# Tuning a minibinder against HopJ, side chain by side chain

The target is the HopJ type III effector protein: MTDLNTLRASLNSGEHVFADTLAFVAAGYDYQPQAFTNGDVENAAGQNEGSCKTLGLALLEGLSDQEALLAFGEHYRSVVATPEGSDHGNIRALIANGLAGVKFTAQPLTRKS

The starting design is a 69-residue minibinder: SEEELLEAGKAAIERIINLFRTLPLPPGMDVRAWLRATLRKRMGQNERQIDRVMAELEREHGDFFRQHN

In silico complex, binder last:
Amino acid sequence: MTDLNTLRASLNSGEHVFADTLAFVAAGYDYQPQAFTNGDVENAAGQNEGSCKTLGLALLEGLSDQEALLAFGEHYRSVVATPEGSDHGNIRALIANGLAGVKFTAQPLTRKS
Amino acid sequence: SEEELLEAGKAAIERIINLFRTLPLPPGMDVRAWLRATLRKRMGQNERQIDRVMAELEREHGDFFRQHN
């Protein structure tokens, strides 16, 4: 059983890196690619798998909008530093709309026993 | 109506302001530019309307803008 409290502590440290989110997912969950929309951003199954895993985790485990953003680590920090940028569309959409704007065709993560 | 568009844009930015109050933002981040860019995406490039909404937000959330500027 992966320890969600340890993840949340890392998220709130100010130094969380995206690789730690991916490692957390790999350790505790089985992943099935799923299509999802995030505001106006459309993601086919198998596209943007880092976002698929991160947003899937956030929805499955009930992370806040803040925690979901922090889970993108350095990529979140890059997005907020570049107001006119067009990269990381899923992160920019998450800032604009929150997790409420994220719709999966099916949940991509299943907790390991 | 124009009033409804301005209120919708303002409400969307207030959500983002409240999100940013709880997140660690990089030192020196240009918060005003970030919020203006977001308003342009929602309201188009009508700079007068954007200026009006920003002025209202700065009056109503002055503590936030002082903290990040």
């Amino acid at each position: 059983m992966t320890d969600l409290n340890t993840l949340r502590a890392s998220l709130n440290s100010g130094e969380h890196v995206f690789a730690d989110t991916l490692a957390f997912v790999a350790a505790g969950y089985d992943y099935q690619p799923q299509a999802f929309t995030n505001g106006d951003v459309e993601n086919a199954a198998g596209q943007n798998e880092g976002s698929c895993k991160t947003l899937g985790l956030a929805l499955l485990e009930g992370l806040s909008d803040q925690e979901a953003l922090l889970a993108f680590g350095e990529h979140y920090r890059s997005v907020v530093a570049t107001p006119e940028g067009s990269d990381h569309g899923n992160i920019r959409a998450l800032i604009a709309n929150g997790l409420a704007g994220v719709k999966f065709t099916a949940q991509p993560l299943t907790r390991k026993s | 109506s124009e009033e409804e568009l301005l209120e919708a844009g303002k409400a969307a930015i207030e959500r983002i302001i409240n999100l940013f109050r709880t997140l660690p933002l990089p030192p020196g981040m240009d918060v005003r530019a970030w919020l203006r860019a977001t308003l342009r995406k929602r309201m188009g490039q009508n700079e007068r309307q954007i200026d009006r909404v920003m002025a209202e937000l700065e009056r109503e959330h002055g503590d936030f803008f002082r903290q990040h500027n």

The site on HopJ combines a nonpolar helical surface, including Leu69, Leu70, Tyr76, Val79, Val80, Ile95 and Ala96, with a loop carrying Pro83, Glu84 and Gly85. The binder covers it with its first two helices and the loop between them. Every structure and binding outcome here is a computed prediction, with no assay behind it.

Each round mutates the template, meaning the best binder so far.

## Round 1: Arg15 and Pro26

With phenylalanine in place of Arg15 and glutamate in place of Pro26, predicted binding is reduced.

In the template, Arg15 on the first helix hydrogen-bonds to the backbone of HopJ's Ile95 and Ala96, while Pro26 in the loop rests on HopJ's Val80. Phenylalanine cannot make those bonds, and glutamate is a poor partner for valine. Either could matter, but the variant has no reliable docked structure to inspect. The template stays.

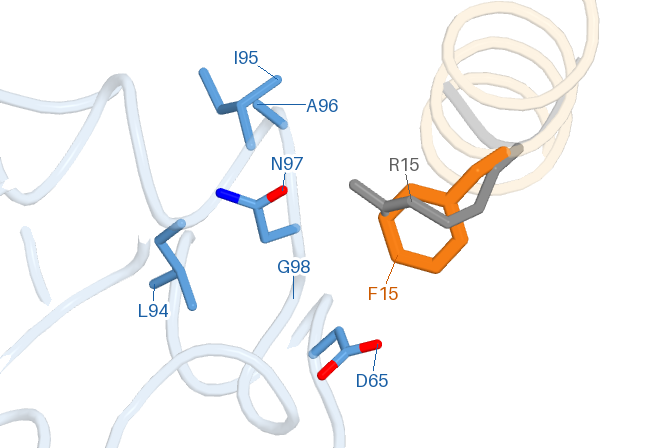
Phenylalanine in place of Arg15 near HopJ's Ile95, Ala96 and Asn97, with the old side chain gray, the new one orange and target residues blue. The close-ups each come from a single predicted structure, whose polar contacts are dashed; only those that persist from model to model count as bonds in the text.

## Round 2: Ala12 and Trp34

This variant has phenylalanine in place of both Ala12 and Trp34, and the result is a large predicted gain over the template.

On the first helix, Phe12 reaches HopJ's Ala96, where alanine had no lasting contact. On the second, Phe34 trades tryptophan's hydrogen bond to the target's Val79 backbone for packing against that residue, and still meets Val80, Pro83 and Ile95. The binder's Phe20 also picks up Val80. Broader nonpolar contact probably helps, though this round cannot divide the credit. Both mutations enter the template.

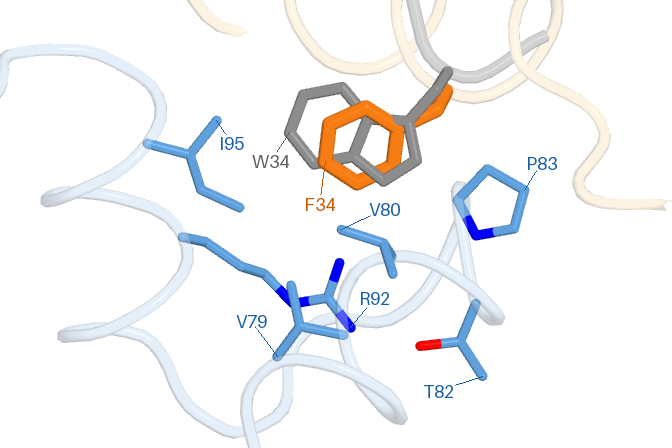
Phenylalanine in place of Trp34, with HopJ's Val79, Val80, Pro83 and Ile95.

## Round 3: Ile16 and Ala33

With methionine in place of Ile16 and lysine in place of Ala33, modelled binding is far worse than the template's.

Ile16 on the first helix only grazes HopJ's Ile95 and Ala96, and Ala33 on the second sits against its Pro83. The variant cannot be placed confidently, and those modest contacts do not explain the loss. Neither mutation is kept.

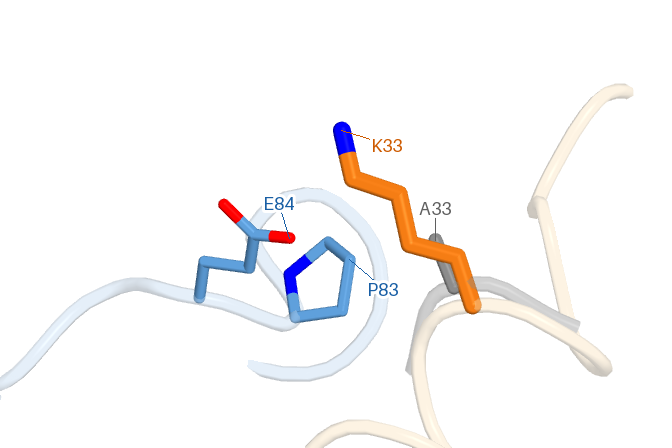
Lysine in place of Ala33, beside HopJ's Pro83 and Glu84.

## Round 4: Leu19

With valine in place of Leu19, predicted binding is sharply reduced.

Leucine extends from the first helix to HopJ's Gln66, Leu69 and Ile95. With valine, no convincing complex emerges. Being shorter and less comfortable in a helix, it may fail to fill that space. Leu19 stays.

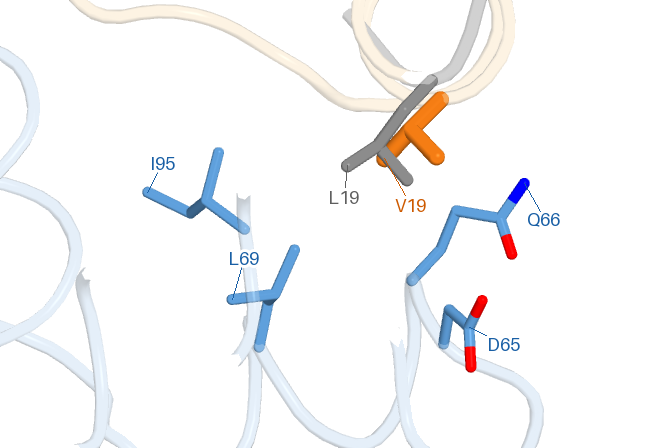
Valine in place of Leu19, facing HopJ's Gln66, Leu69 and Ile95.

## Round 5: Leu25

Next comes glutamate in place of Leu25, and the predicted result is rough parity with the template.

This loop leucine merely brushes HopJ's Tyr76, and glutamate finds no regular partner. Elsewhere, Leu19 gains contact with the target's Asp65, and Pro26 with its Arg77. Position 25 seems peripheral enough to accept a charge, but the template is unchanged.

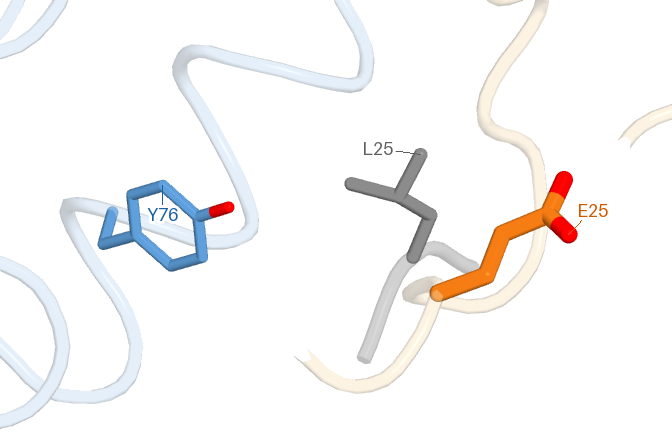
Glutamate in place of Leu25, near HopJ's Tyr76.

## Round 6: Leu23 and Phe34

With valine in place of Leu23 and tyrosine in place of Phe34, computed binding is worse than the template's.

Both positions keep their partners, with Val23 in the loop still meeting HopJ's Gln66, Leu70 and Tyr76. The binder's Ala33 leaves the target's Pro83, although Ile16 and Pro26 gain contacts. A looser fit from valine or a hydroxyl in nonpolar surroundings could be the cost, but the contacts do not settle it. Both are dropped.

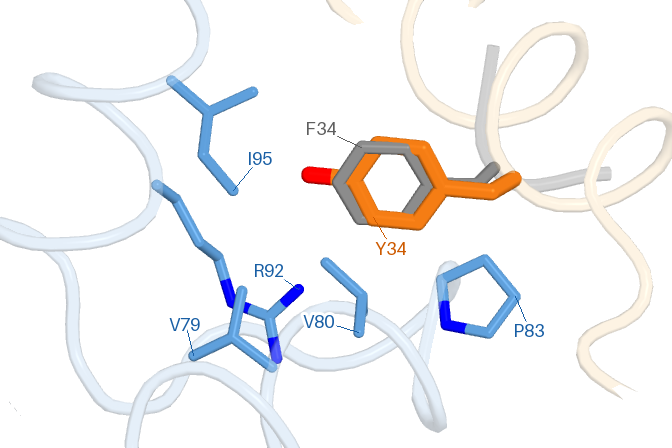
Tyrosine in place of Phe34, among HopJ's Val79, Val80, Pro83 and Ile95.

## Round 7: Arg15

With glutamine in place of Arg15, predicted binding falls steeply.

Arginine's hydrogen bonds to HopJ's Ile95 and Ala96 vanish, along with its packing on Asn97. The binder's Phe20, Pro24 and Ala33 lose contacts too. Glutamine can donate hydrogen bonds, but it is shorter and uncharged, and apparently cannot anchor this helix. Arg15 stays.

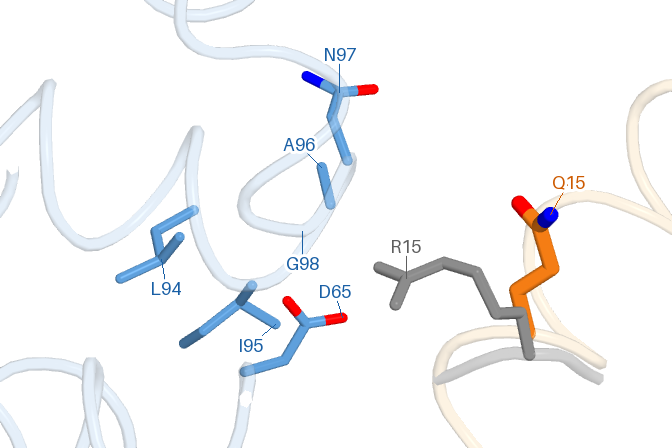
Glutamine in place of Arg15, near HopJ's Ile95, Ala96 and Asn97.

## Round 8: Asp30 and Lys41

This variant carries methionine in place of Asp30 and glutamate in place of Lys41, and the result is a large predicted loss.

Loop position 30 skims HopJ's Pro83 either way. On the second helix, Lys41 hydrogen-bonds to the target's Gly85 backbone, whereas Glu41 holds on to nothing, despite the target's positive Arg92 nearby. The binder's Leu23 also leaves HopJ's Tyr76. The missing backbone bond is a plausible cause, though it is not isolated here. The template stands.

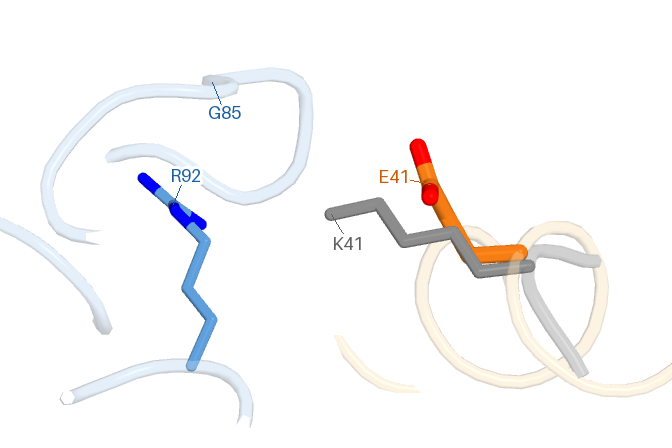
Glutamate in place of Lys41, with HopJ's Gly85 and Arg92.

## Round 9: Arg15 and Leu19

With histidine in place of Arg15 and alanine in place of Leu19, binding is expected to be far worse than the template's.

No dependable arrangement is found. Histidine probably falls short of the target backbone at Ile95 and Ala96, and alanine would leave a gap beside HopJ's Leu69. That fits the earlier shortening of each side chain alone. Neither is retained.

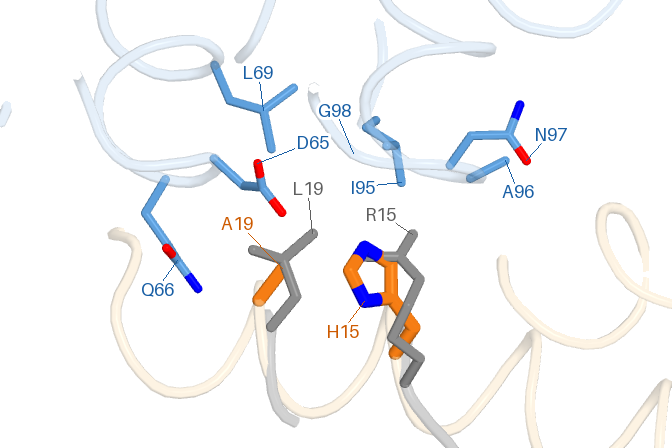
Histidine in place of Arg15 and alanine in place of Leu19, with HopJ's Gln66, Leu69, Ile95 and Ala96.

## Round 10: Leu19 and Met29

With lysine in place of Leu19 and valine in place of Met29, modelled binding is greatly reduced.

Lys19 abandons leucine's partners for HopJ's Asp65, and the binder's Arg15 loses its hold on Ala96 and Asn97. In the loop, Val29 keeps the target's Val80 and adds Ala81. New contacts from the binder's Ile16, Leu25 and Pro26 do not compensate. Putting a charge in leucine's largely nonpolar seat is the likelier problem. Both mutations are discarded.

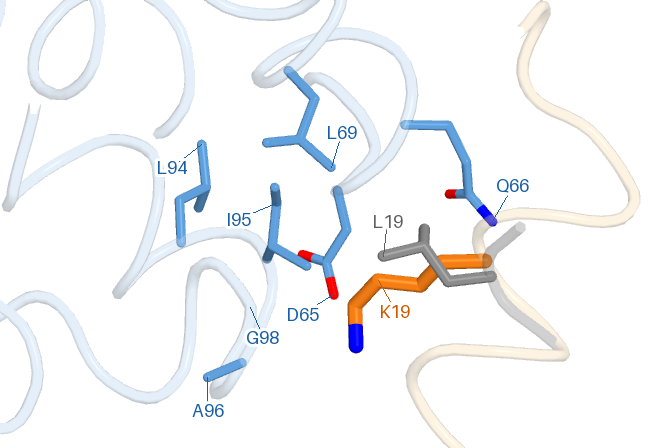
Lysine in place of Leu19, near HopJ's Asp65, Gln66, Leu69 and Ile95.

## Round 11: Lys41

The mutation here is arginine in place of Lys41, and the result is a predicted gain over the template.

Arginine keeps the hydrogen bond to HopJ's Gly85 backbone and also bonds to the backbone of Pro83. Its broad guanidinium group can bridge neighbouring carbonyls, which likely explains the benefit, even with the target's like-charged Arg92 still close. Arg41 joins the template.

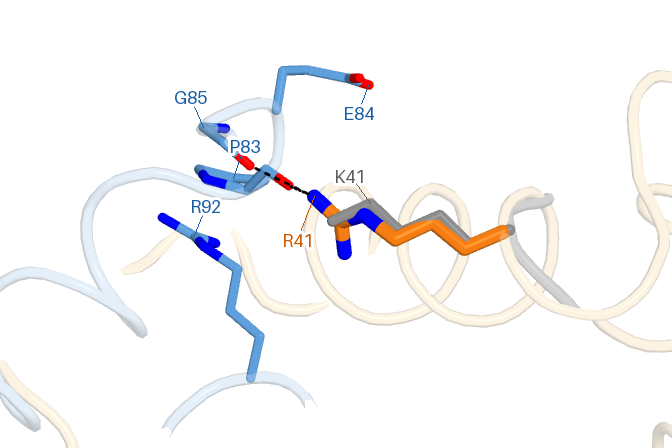
Arginine in place of Lys41, beside HopJ's Pro83, Gly85 and Arg92.

## Round 12: Leu23 and Arg41

With valine in place of Leu23 and isoleucine in place of Arg41, predicted binding is much worse than the template's.

The binder's placement becomes uncertain. Isoleucine's side chain cannot hydrogen-bond to the target loop, and valine offers less bulk to HopJ's Leu70 and Tyr76, so both may contribute. The template is kept.

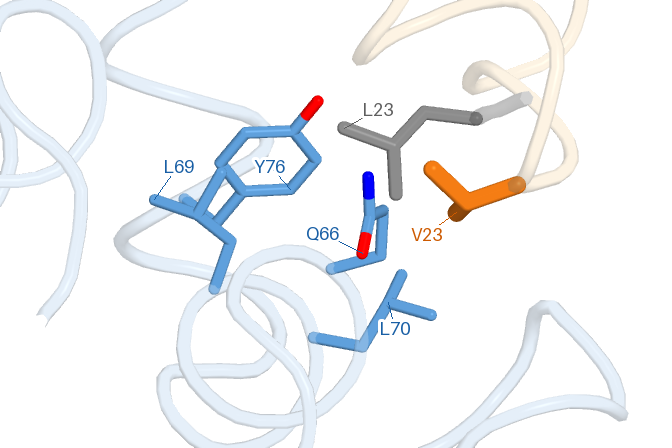
Valine in place of Leu23, with HopJ's Gln66, Leu70 and Tyr76.

## Round 13: Arg41

With glutamine in place of Arg41, computed binding drops heavily.

The bonds to HopJ's Pro83 and Gly85 disappear, and glutamine makes no stable contact. Any relief from removing a positive charge near the target's Arg92 seems small beside the value of reaching that backbone. Arg41 stays.

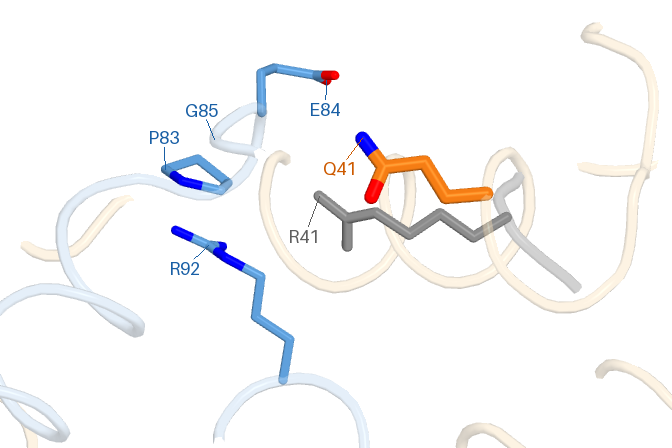
Glutamine in place of Arg41, near HopJ's Pro83, Gly85 and Arg92.

## Round 14: Phe34 and Arg41

This variant has methionine in place of Phe34 and lysine in place of Arg41, and the result is a large predicted loss.

There is no trustworthy complex to examine. Lysine undoes the gain of round 11, and flexible methionine may cover HopJ's Val79, Val80, Pro83 and Ile95 less well than a rigid ring. Neither goes forward.

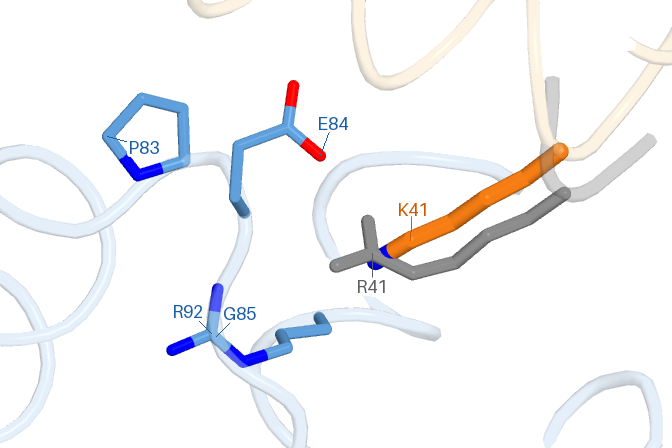
Lysine in place of Arg41, with HopJ's Pro83, Gly85 and Arg92.

## Round 15: Phe34 and Arg41 again

With tryptophan in place of Phe34 and lysine in place of Arg41, modelled binding is far worse than the template's.

Both original residues resume their backbone bonds, Trp34 to HopJ's Val79 and Lys41 to its Gly85, while the bond to Pro83 goes. Phe12 is still present, and the loss looks larger than lysine alone would explain. This suggests that phenylalanine's fit at position 34 is worth more than tryptophan's hydrogen bond. The template holds.

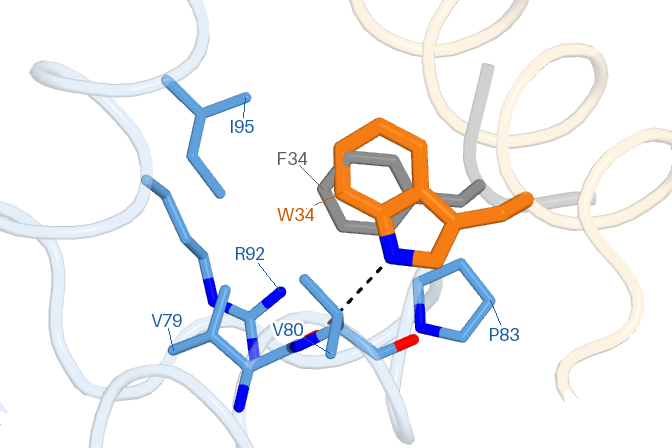
Tryptophan in place of Phe34, among HopJ's Val79, Val80, Pro83 and Ile95.

## Round 16: Leu25 and Phe34

With phenylalanine in place of Leu25 and tyrosine in place of Phe34, predicted binding is strongly reduced.

Phe25, like leucine, only grazes HopJ's Tyr76. Tyr34 keeps the target's Val80 and Pro83 but loses Val79 and Ile95. Along the same binder helix, Ala33 leaves Pro83 and Arg41 loses its Gly85 bond. The hydroxyl may disturb this helix's seating, although tyrosine keeps its partners in round 6, so Phe25 may share the blame. Both are set aside.

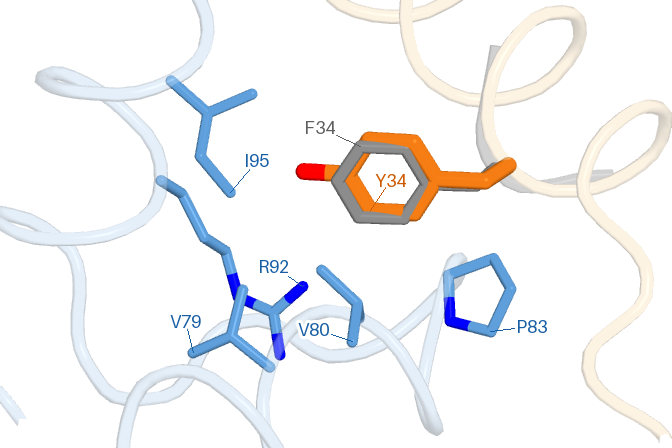
Tyrosine in place of Phe34, near HopJ's Val79, Val80, Pro83 and Ile95.

## Round 17: Ala33 and Gln45

This variant carries arginine in place of Ala33 and asparagine in place of Gln45, and the result is a predicted gain over the template.

Arg33 preserves alanine's packing on HopJ's Pro83 and forms a salt bridge with Glu84, which the binder's Arg40 gives up. Loop position 45 has no persistent target contact before or after. Arg33 is the more visible explanation, but neither mutation is tested alone. Both are kept.

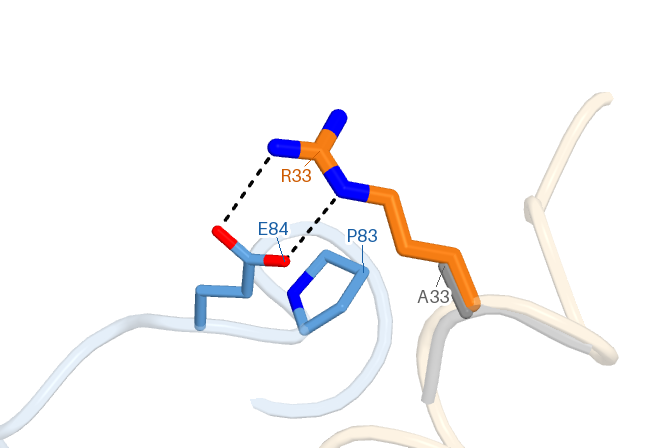
Arginine in place of Ala33, beside HopJ's Pro83 and Glu84.

## The resulting binder

The best design overall is: SEEELLEAGKAFIERIINLFRTLPLPPGMDVRRFLRATLRRRMGNNERQIDRVMAELEREHGDFFRQHN

It differs from the start at Phe12, Arg33, Phe34, Arg41 and Asn45. Its predicted binding is far better, and its interface is modelled with confidence.

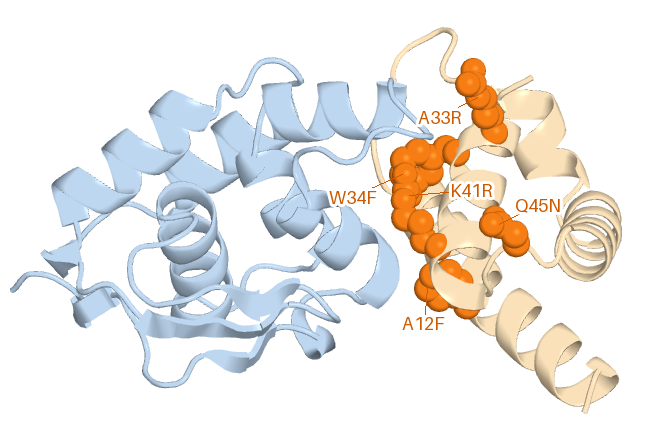
The final complex, with HopJ pale blue, the binder pale orange and side chains that differ from the start as orange spheres.

## What HopJ wants from a binder

The predictions favor a well-filled nonpolar centre. That means leucine at binder position 19, against HopJ's Leu69 and Ile95, and phenylalanine at 34, against its Val79, Val80, Pro83 and Ile95. The binder's Phe12, Phe20 and Leu23 extend this surface, though their separate contributions are untested.

Around that centre, they favor long, positively charged hydrogen-bond donors. Arg15 holds the target backbone at Ile95 and Ala96, and Arg41 holds it at Pro83 and Gly85. Arg33 probably helps by pairing with HopJ's Glu84.

They argue against shortening the side chains at 15, 19 or 41. On the less direct evidence of paired mutations, they also disfavor a charge at 19, an acid at 41, and tyrosine, tryptophan or methionine at 34.